# Side-chain edits in a minibinder against an Arc family DNA-binding protein

The binder covers a long, mostly helical surface on an Arc family DNA-binding protein from Enterobacterales. Leucines and isoleucines run along this surface between charged and amide side chains, and a loop joins its helical stretches. The binder is a helical miniprotein of 79 residues.

Target sequence: MTKYPSQLQDKFNLRFPDGMREAIAERAKLNGRSMNSEIIQIIEDAIKRDAIIEDALEQRGDIRLDESKVSELEQLQEKIIAVQKSENSLLKRQIEILRRMADDKKPT

Starting binder sequence: SALLRRIARILSRNFDLDPEFLGSPPGQAQLARLVRLQRRILDAMGLSDDEIDSILFDAIQRARAVQNGEIDEDELDDD

Predicted structure:
């Protein structure tokens, strides 16, 4: 007997703003993933970013500024940069798609 | 001051100041979110509001200069 994972998971109907569905679909194709898998990956990345940030913020205390703390900051920033680039790439795709849709409807 | 300049350089790599992106509502929202995030991180490091303001201003100006081709991203720290 074969288990069907999609039949065992929670469902939620998601409505996208104009252009977002197409942007995600294009990214999913580039990544070799289904639309559903790409959306899950985006959500997972956002949760990971928030967890990384919260963990860094919980390491509060009397932090004296020195070379060691700057190095820790740099390592944290590398993780943030990676997530930020992924998010911005998706948003830029959405903007480009909306621009194409507007050009198709309104000759200027 | 040398450490603060190094911090500004580190943070500058986060800012995407592409004019088309920044001129869009999603781009503006992402910049505002990033600034708030970086303020929280710098505050947790014990930096004062004045130091944070200086760092973020320098980081954004550096990011703009790199994006405009005025300096190289790998340009040396002048300590």
């Amino acid at each position: 007997m074969t288990k069907y994972p999609s039949q065992l998971q929670d469902k939620f109907n998601l409505r996208f703003p104009d252009g977002m569905r197409e942007a995600i679909a294009e990214r999913a194709k580039l990544n070799g993933r289904s639309m559903n898998s790409e959306i899950i990956q985006i959500i997972e990345d956002a949760i990971k970013r928030d967890a990384i940030i919260e963990d860094a913020l919980e390491q509060r205390g009397d932090i004296r500024l020195d070379e060691s703390k700057v190095s820790e900051l740099e390592q944290l920033q590398e993780k943030i940069i990676a997530v930020q680039k992924s998010e911005n790439s998706l948003l830029k795709r959405q903007i480009e798609i909306l621009r194409r849709m507007a050009d198709d409807k309104k000759p200027t | 001051s040398a450490l603060l300049r190094r911090i500004a350089r580190i943070l500058s790599r986060n800012f995407d100041l592409d004019p088309e992106f920044l001129g869009s509502p999603p781009g503006q929202a992402q910049l505002a979110r990033l600034v708030r995030l970086q303020r929280r991180i710098l505050d947790a490091m014990g930096l004062s509001d004045d130091e944070i303001d200086s760092i973020l201003f320098d980081a954004i100006q550096r990011a703009r200069a790199v994006q405009n081709g005025e300096i190289d991203e790998d340009e040396l720290d002048d300590d």

In the starting model, binder helix 1 follows the target from Leu65 to Ile81. Helix 2 and its flanking loops meet the target between Asn88 and Arg99, and helix 3 runs back toward target Ile53 and Leu57. The structures and outcomes described here are computed predictions, plausible but not measured. Each mutant is made by editing the best design so far and is compared with it.

## 1. Leu31→Phe

Leu31→Phe ranks far worse than the starting design. Leu31, in binder helix 3, has no stable contact with the target, yet with phenylalanine there the binder cannot be placed reliably. The contacts do not explain the drop, and the edit is discarded.

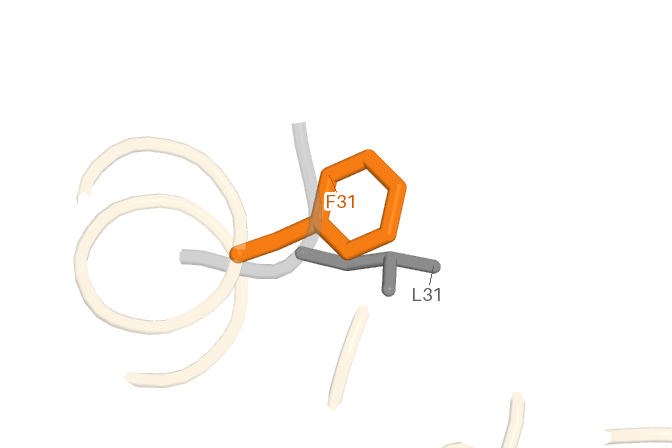
Leu31→Phe, with the old side chain in gray and the new one in orange; target residues, blue in the close-ups, are too distant to appear here. These views use one predicted model apiece and draw its polar contacts as dashes; the text counts only contacts that most of the models share.

## 2. Leu3→Phe/Asp16→Asn

With Leu3→Phe/Asp16→Asn, the modelled interaction gets much weaker. Leu3 in helix 1 originally rests against target Leu65 and Asp66, and the loop residue Asp16 forms a salt bridge with target Lys92. The mutant has no dependable binding geometry. Asparagine lacks the charge for that bridge, which may matter, but this pair does not separate the two edits. Neither is kept.

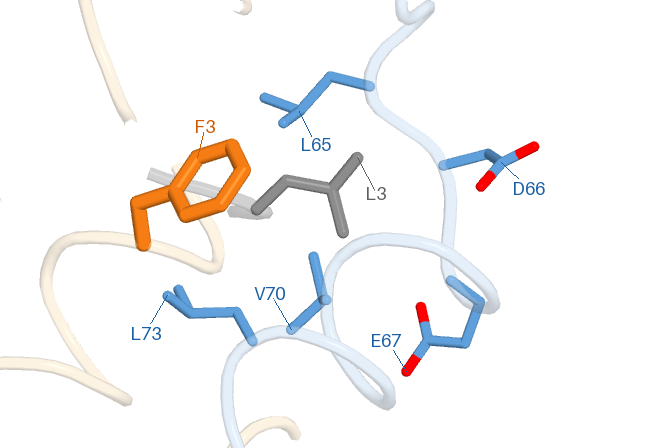
Leu3→Phe, overlaid on the earlier design's pose, with target Leu65, Asp66, Glu67, Val70 and Leu73.

## 3. Arg40→Ile/Leu47→Asn

The Arg40→Ile/Leu47→Asn mutant ranks far worse and is dropped. Before the edits, Arg40 in helix 3 lies against target Leu57, and Leu47 in the following loop against target Leu65. Afterward the binder's position is uncertain. Isoleucine lacks arginine's reach and asparagine is a polar partner for a leucine, so either edit could be responsible.

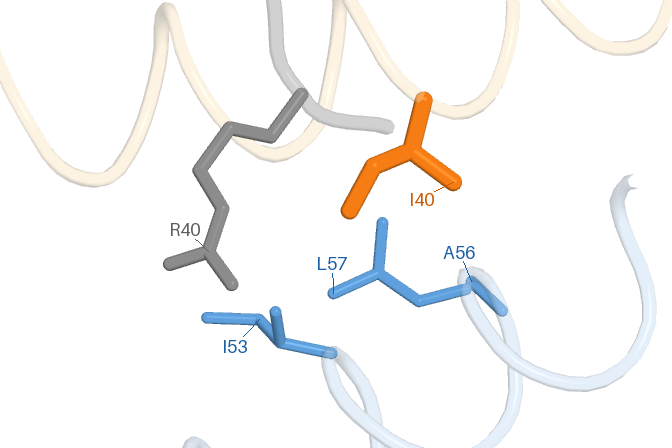
Arg40→Ile beside target Ile53, Ala56 and Leu57.

## 4. Phe21→Gln

Phe21→Gln weakens the modelled interaction. The ring of Phe21, in helix 2, sits among target Asn88, Leu91, Lys92 and Ile95, whereas the glutamine mutant yields no trustworthy arrangement of the two chains. A flexible amide probably cannot replace the broad nonpolar face that covers this leucine and isoleucine. Phe21 stays.

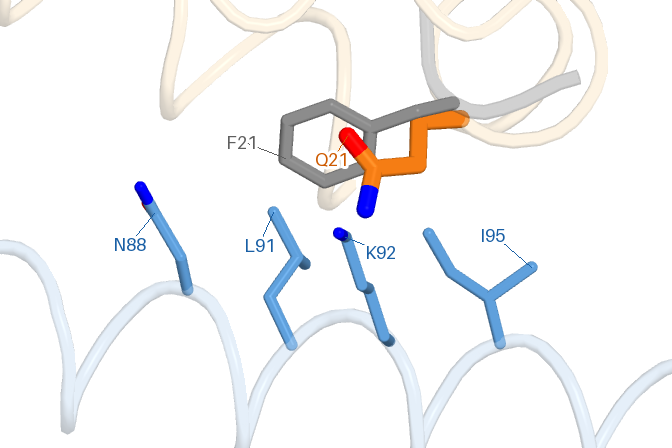
Phe21→Gln among target Asn88, Leu91, Lys92 and Ile95.

## 5. Ser24→Val/Leu47→His

Together, Ser24→Val/Leu47→His rank far worse. Both positions lie in binder loops, with Ser24 touching target Ile95 and Leu47 touching target Leu65, and the mutant's placement is too uncertain to assign new contacts. Branched valine may strain its loop, or histidine may suit the target leucine poorly. The starting design remains the best so far.

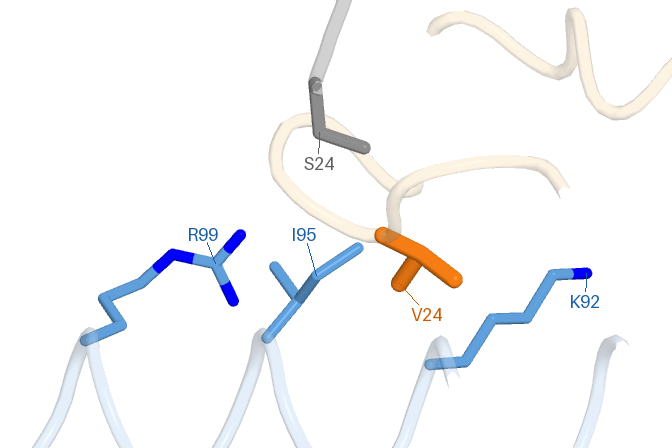
Ser24→Val, overlaid on the earlier design's pose, with target Lys92, Ile95 and Arg99.

## 6. Leu3→Phe/Leu34→Ile

With Leu3→Phe/Leu34→Ile, the modelled interaction gets much stronger. Phe3 keeps the leucine's contacts with target Leu65 and Asp66 and extends to Glu67 and Val70. In helix 3, Ile34 settles against target Gln84, which Leu34 only grazes. Elsewhere, binder Ala44 meets target Leu57, and binder Met45 gains both packing and a backbone-to-backbone hydrogen bond with target Leu65, while binder Ile7 loses target Val70.

The larger ring and the differently branched isoleucine plausibly improve the fit, though neither can be credited alone. Since Phe3 also appears in mutant 2, suspicion there shifts toward Asp16→Asn, unless Ile34 is compensating here. Both edits are carried forward.

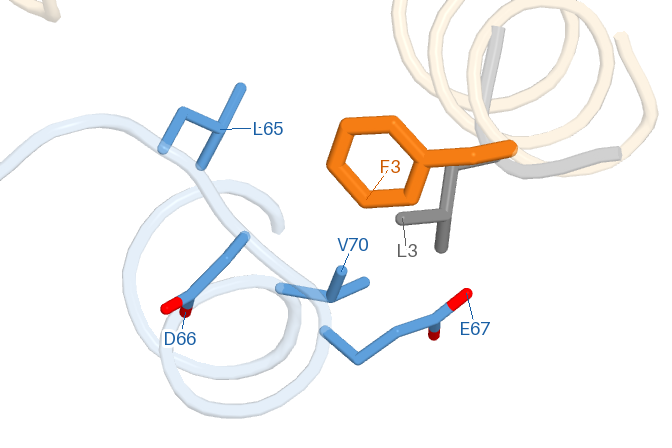
Leu3→Phe beside target Leu65, Asp66, Glu67 and Val70.

## 7. Gln30→Arg/Leu76→Asp

Gln30→Arg/Leu76→Asp ranks far worse than mutant 6, the best design so far. Gln30 in helix 3 hydrogen-bonds to target Glu87 and Asn88 and leans on Leu91. Arg30 retains all three partners and forms a salt bridge with Glu87. Binder position 76, in a loop, has no lasting target contact with either side chain. These seemingly favorable contacts do not account for the loss, and the pair is discarded.

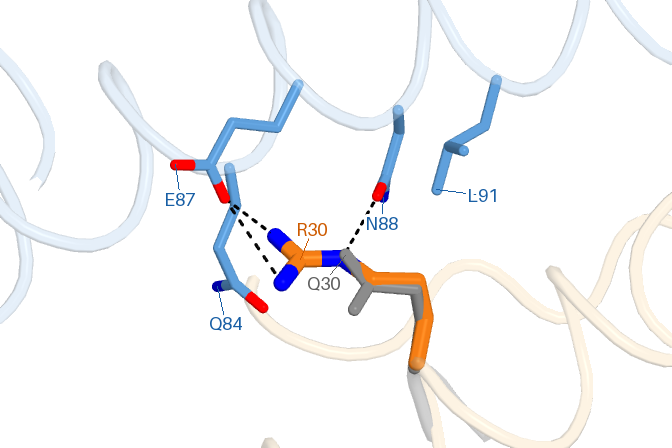
Gln30→Arg with target Gln84, Glu87, Asn88 and Leu91.

## 8. Gln30→Arg

Gln30→Arg alone makes the modelled interaction much weaker. Glutamine's hydrogen bonds to target Glu87 and Asn88 give way to a complex with no well-defined geometry, so arginine is harmful even without the edit at binder position 76. The site probably suits a shorter, neutral amide that can both donate and accept hydrogen bonds. Gln30 is retained.

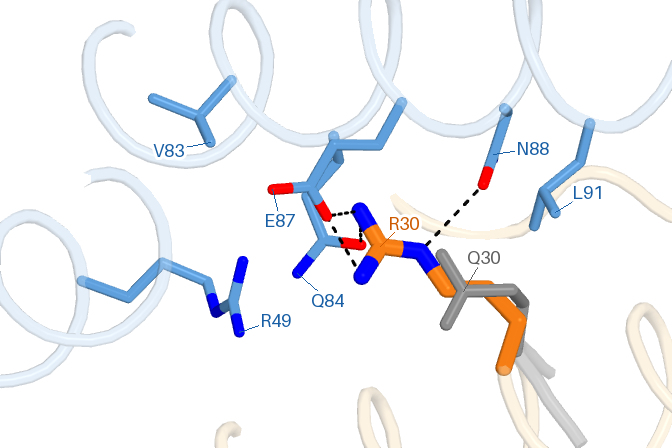
Gln30→Arg with target Arg49, Val83, Gln84, Glu87, Asn88 and Leu91.

## 9. Ile60→Thr

The Ile60→Thr mutant ranks far worse and is set aside. Ile60, in binder helix 4, makes no persistent target contact, but the threonine version cannot be positioned with confidence. The interface offers no explanation. A smaller, more polar side chain might loosen the binder's own helical packing.

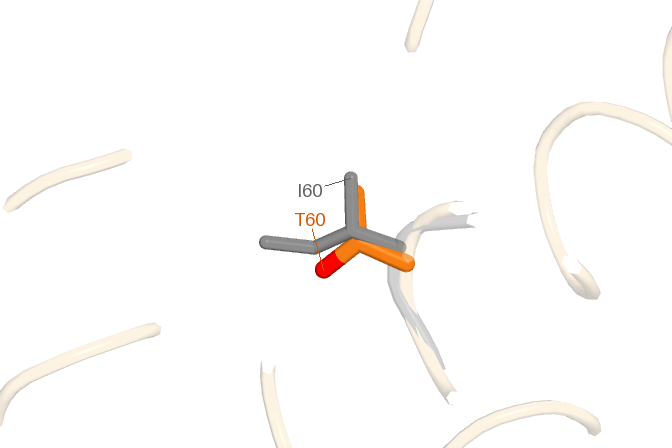
Ile60→Thr, overlaid on the earlier design's pose, with no target residue near enough to draw.

## 10. Leu37→Asn

Leu37→Asn ranks better than the best design so far. Leu37 in helix 3 touches target Ile53 and Ile80, and Asn37 keeps only Ile53. Binder Asn14 gains a hydrogen bond to target Gln84, and binder Ile41 gains contact with target Ile53. Binder Arg13 and Pro26 lose their packing against target Ile81 and Leu91, respectively.

A polar residue is an unexpected improvement beside two isoleucines. The benefit may come from a small resettling of the helices more than from asparagine's own contact. The edit is carried forward with Phe3 and Ile34.

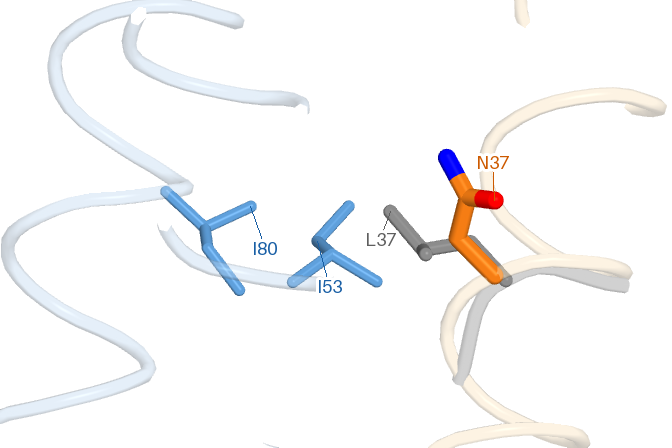
Leu37→Asn beside target Ile53 and Ile80.

## 11. Gln30→Leu/Leu76→Asp

Gln30→Leu/Leu76→Asp leaves the modelled interaction much weaker than that of mutant 10. No reliable pose emerges, and leucine's side chain cannot make the hydrogen bonds that Gln30 offers target Glu87 and Asn88. Because binder Leu76 has no stable target contact, position 30 is the likelier cause, although the pair does not prove it. Neither edit is kept.

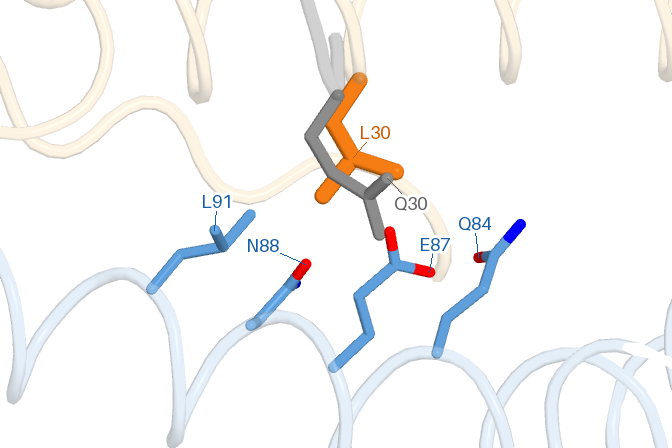
Gln30→Leu with target Gln84, Glu87, Asn88 and Leu91.

## 12. Leu11→Phe/Ala44→Ser

Leu11→Phe/Ala44→Ser ranks about the same as the best design so far. In helix 1, Phe11 keeps the leucine's contact with target Gln77 and adds Leu73, which binder Ile10 in turn loses. In helix 3, Ser44 lies against target Leu57 and Arg60 just as alanine does. The ring may simply take over packing from its neighbor. The edits are not adopted.

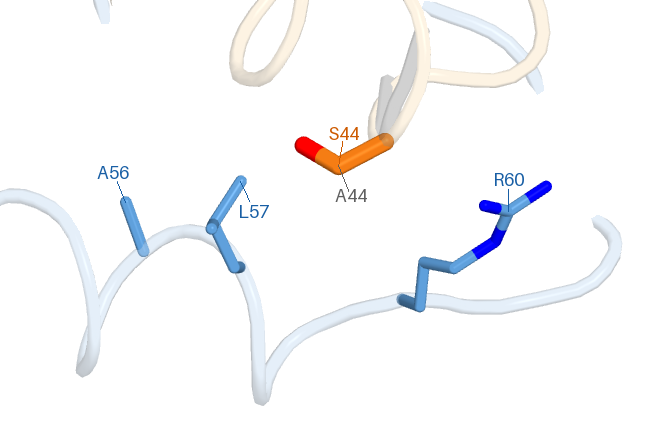
Ala44→Ser beside target Ala56, Leu57 and Arg60.

## 13. Leu31→Phe

Leu31→Phe, now made on mutant 10, leaves the modelled interaction essentially unchanged and is not kept. Neither side chain engages the target consistently. The same edit is very costly in the starting design, so its effect depends on the surrounding sequence, perhaps because a better-seated binder absorbs the extra bulk more easily.

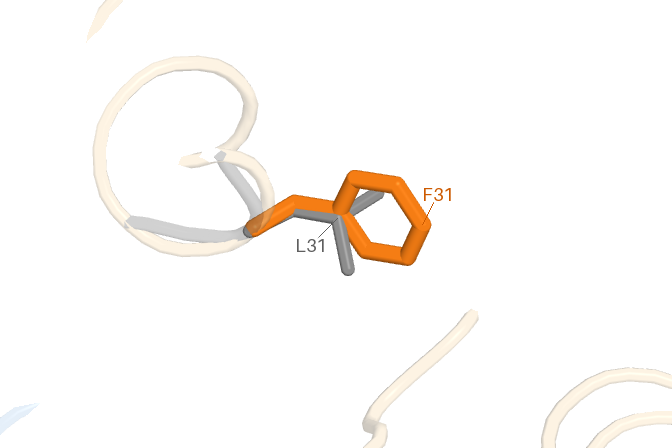
Leu31→Phe, with no target residue near enough to draw.

## 14. Glu20→Asn

With Glu20→Asn, the ranking holds about level. Glu20 in helix 2 forms a salt bridge with target Arg99, whereas Asn20 only brushes Arg99 and Ile95. Binder Pro26 gains contact with target Ile95. The bridge may contribute little, as is common for ion pairs open to water, or the new packing may offset its loss. Glu20 stays.

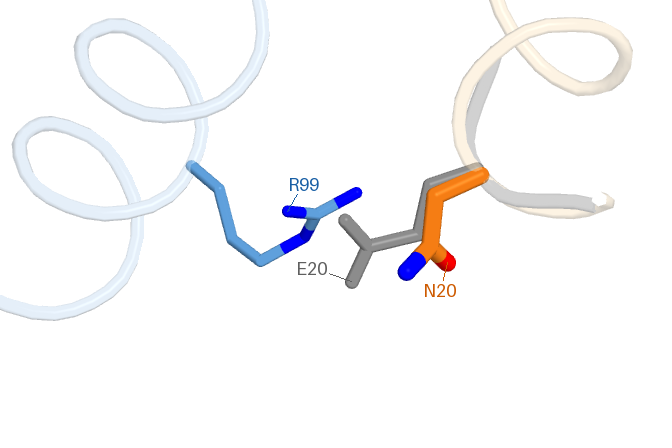
Glu20→Asn beside target Arg99.

## 15. Glu20→Asp/Met45→Gln

Glu20→Asp/Met45→Gln ranks far worse and is rejected. Beforehand, Glu20 pairs with target Arg99, while Met45 in helix 3 nestles against target Leu65 and Leu73 and hydrogen-bonds to Leu65 through the backbone. The mutant's binding mode is unresolved. Aspartate keeps the charge at a position that tolerates asparagine, so the more probable cause is a polar glutamine facing two leucines, though that edit is not isolated.

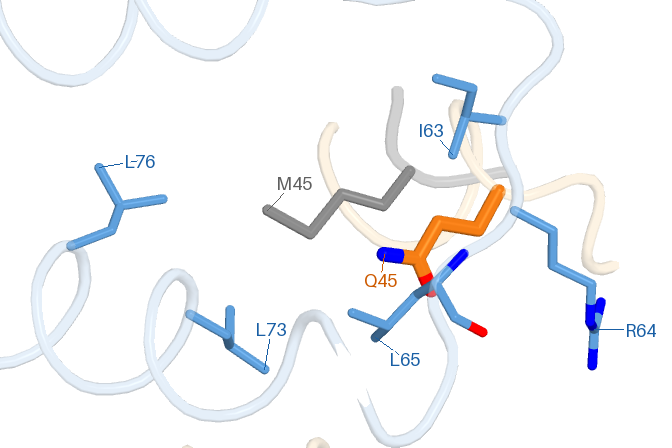
Met45→Gln, overlaid on the earlier design's pose, with target Ile63, Arg64, Leu65, Leu73 and Leu76.

## 16. Ile7→Ala/Arg40→His

Ile7→Ala/Arg40→His greatly weakens the modelled interaction. Ile7 in helix 1 contacts target Leu65 and Leu73, but alanine scarcely reaches Leu73. Arg40, which in the best design so far forms a salt bridge with target Glu54 and lies along Leu57, becomes a histidine that only skims Leu57. Binder Arg6 also switches its salt bridge from target Glu67 to Glu74. Both shorter side chains lose contacts, so both may contribute, and neither is kept.

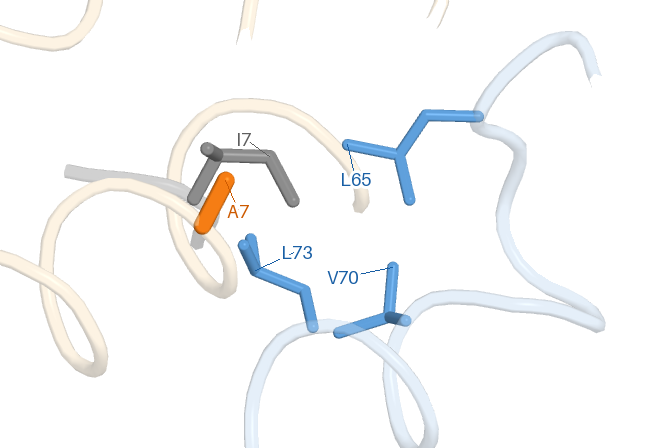
Ile7→Ala with target Leu65, Val70 and Leu73.

## 17. Leu76→Asp

On its own, Leu76→Asp makes no real difference to the ranking. This binder loop position lacks a regular target partner before and after, although binder Gly46 loses a backbone hydrogen bond to target Arg64. The result points to Gln30→Leu as the main cause of the drop in mutant 11, which shares this parent. Binder Leu76 is retained.

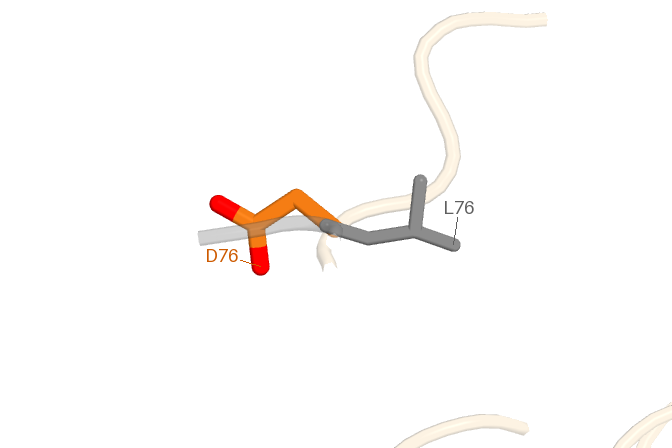
Binder Leu76→Asp, with no target residue near enough to draw.

## 18. Leu47→Gly

The Leu47→Gly mutant ranks far worse. In the best design so far, Leu47 makes only glancing contact with target Arg64 and Leu65, yet with glycine the binder has no clear placement. Such light contacts hardly explain the loss. Glycine may leave the loop too flexible to hold binder Met45 and Gly46 against the target. The edit is discarded.

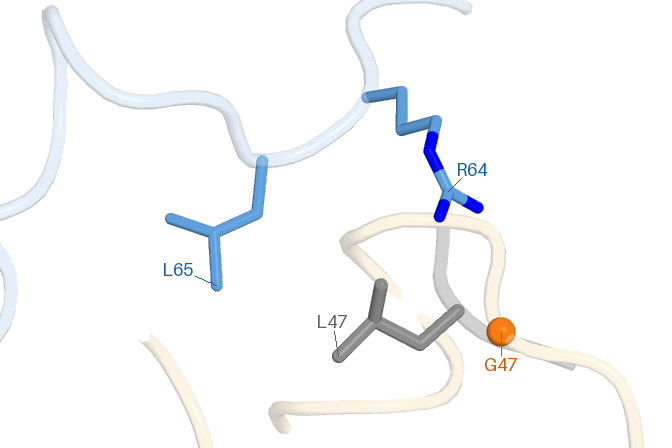
Leu47→Gly, overlaid on the earlier design's pose, with target Arg64 and Leu65.

## 19. Glu20→Met/Ala44→Ile

After Glu20→Met/Ala44→Ile, the modelled interaction is much weaker. Met20 touches target Arg99 but cannot form glutamate's salt bridge. Ile44 keeps alanine's contact with target Leu57 and loses Arg60. Since mutant 14 gives up the same bridge harmlessly and mutant 12 accommodates Ser44, branched bulk at position 44 is a reasonable suspect, though methionine is not cleared. Neither edit is carried forward.

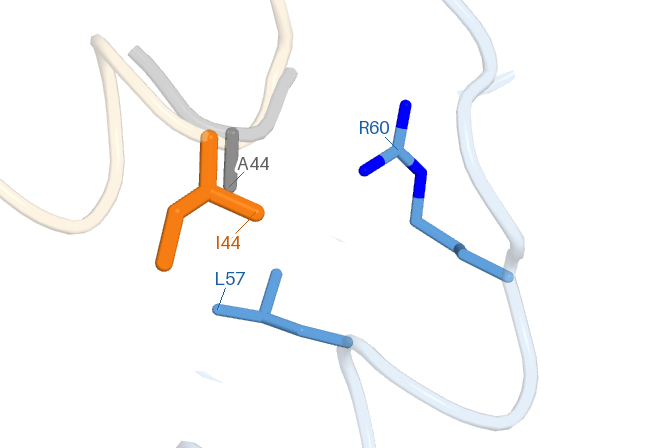
Ala44→Ile beside target Leu57 and Arg60.

## The final design

The best design overall is mutant 10, which carries Leu3→Phe/Leu34→Ile/Leu37→Asn. It ranks far better than the starting design, and its interface is predicted with confidence.

Final binder sequence: SAFLRRIARILSRNFDLDPEFLGSPPGQAQLARIVRNQRRILDAMGLSDDEIDSILFDAIQRARAVQNGEIDEDELDDD

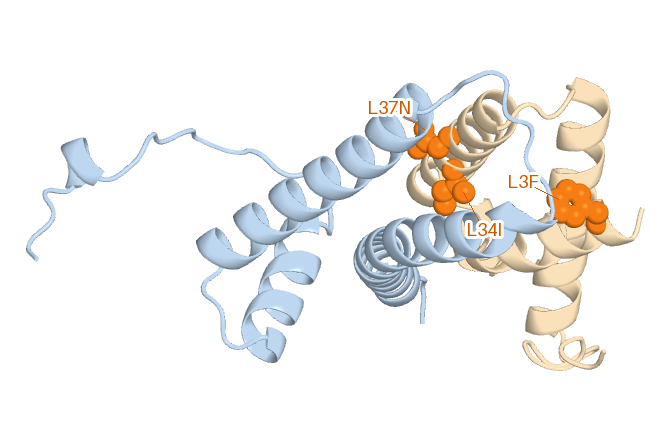
The whole final complex, with the target in pale blue, the binder in pale orange and the side chains that differ from the start as orange spheres.

## What this target wants from a binder

The predictions favor substantial nonpolar side chains on two target patches. Binder Phe3, Ile7 and Met45 cover the region around target Leu65 and Leu73, and binder Phe21 covers target Leu91 and Ile95. Binder Ile34 meets target Gln84 between them, though its benefit is seen only together with Phe3.

Along the middle of the interface, the models favor neutral amides. Binder Gln30 bonds to target Glu87 and Asn88, and binder Asn37 outranks leucine beside target Ile53. Binder Asn14 and Gln38, never edited, both bond to target Gln77. The favored design also pairs binder Asp16 and Asp18 with target Lys92 and binder Arg40 with target Glu54, while the bridge from binder Glu20 to target Arg99 appears dispensable.

The predictions argue against arginine or leucine at binder position 30, glutamine at 21, glycine at 47 and threonine at 60, even though the last two positions have little or no direct contact. Paired edits suggest, less firmly, keeping the charge at 16, a large nonpolar side chain at 7 and 45, a long basic one at 40 and a small one at 44. At every position they favor a side chain whose size and polarity suit the site over one that merely adds a contact.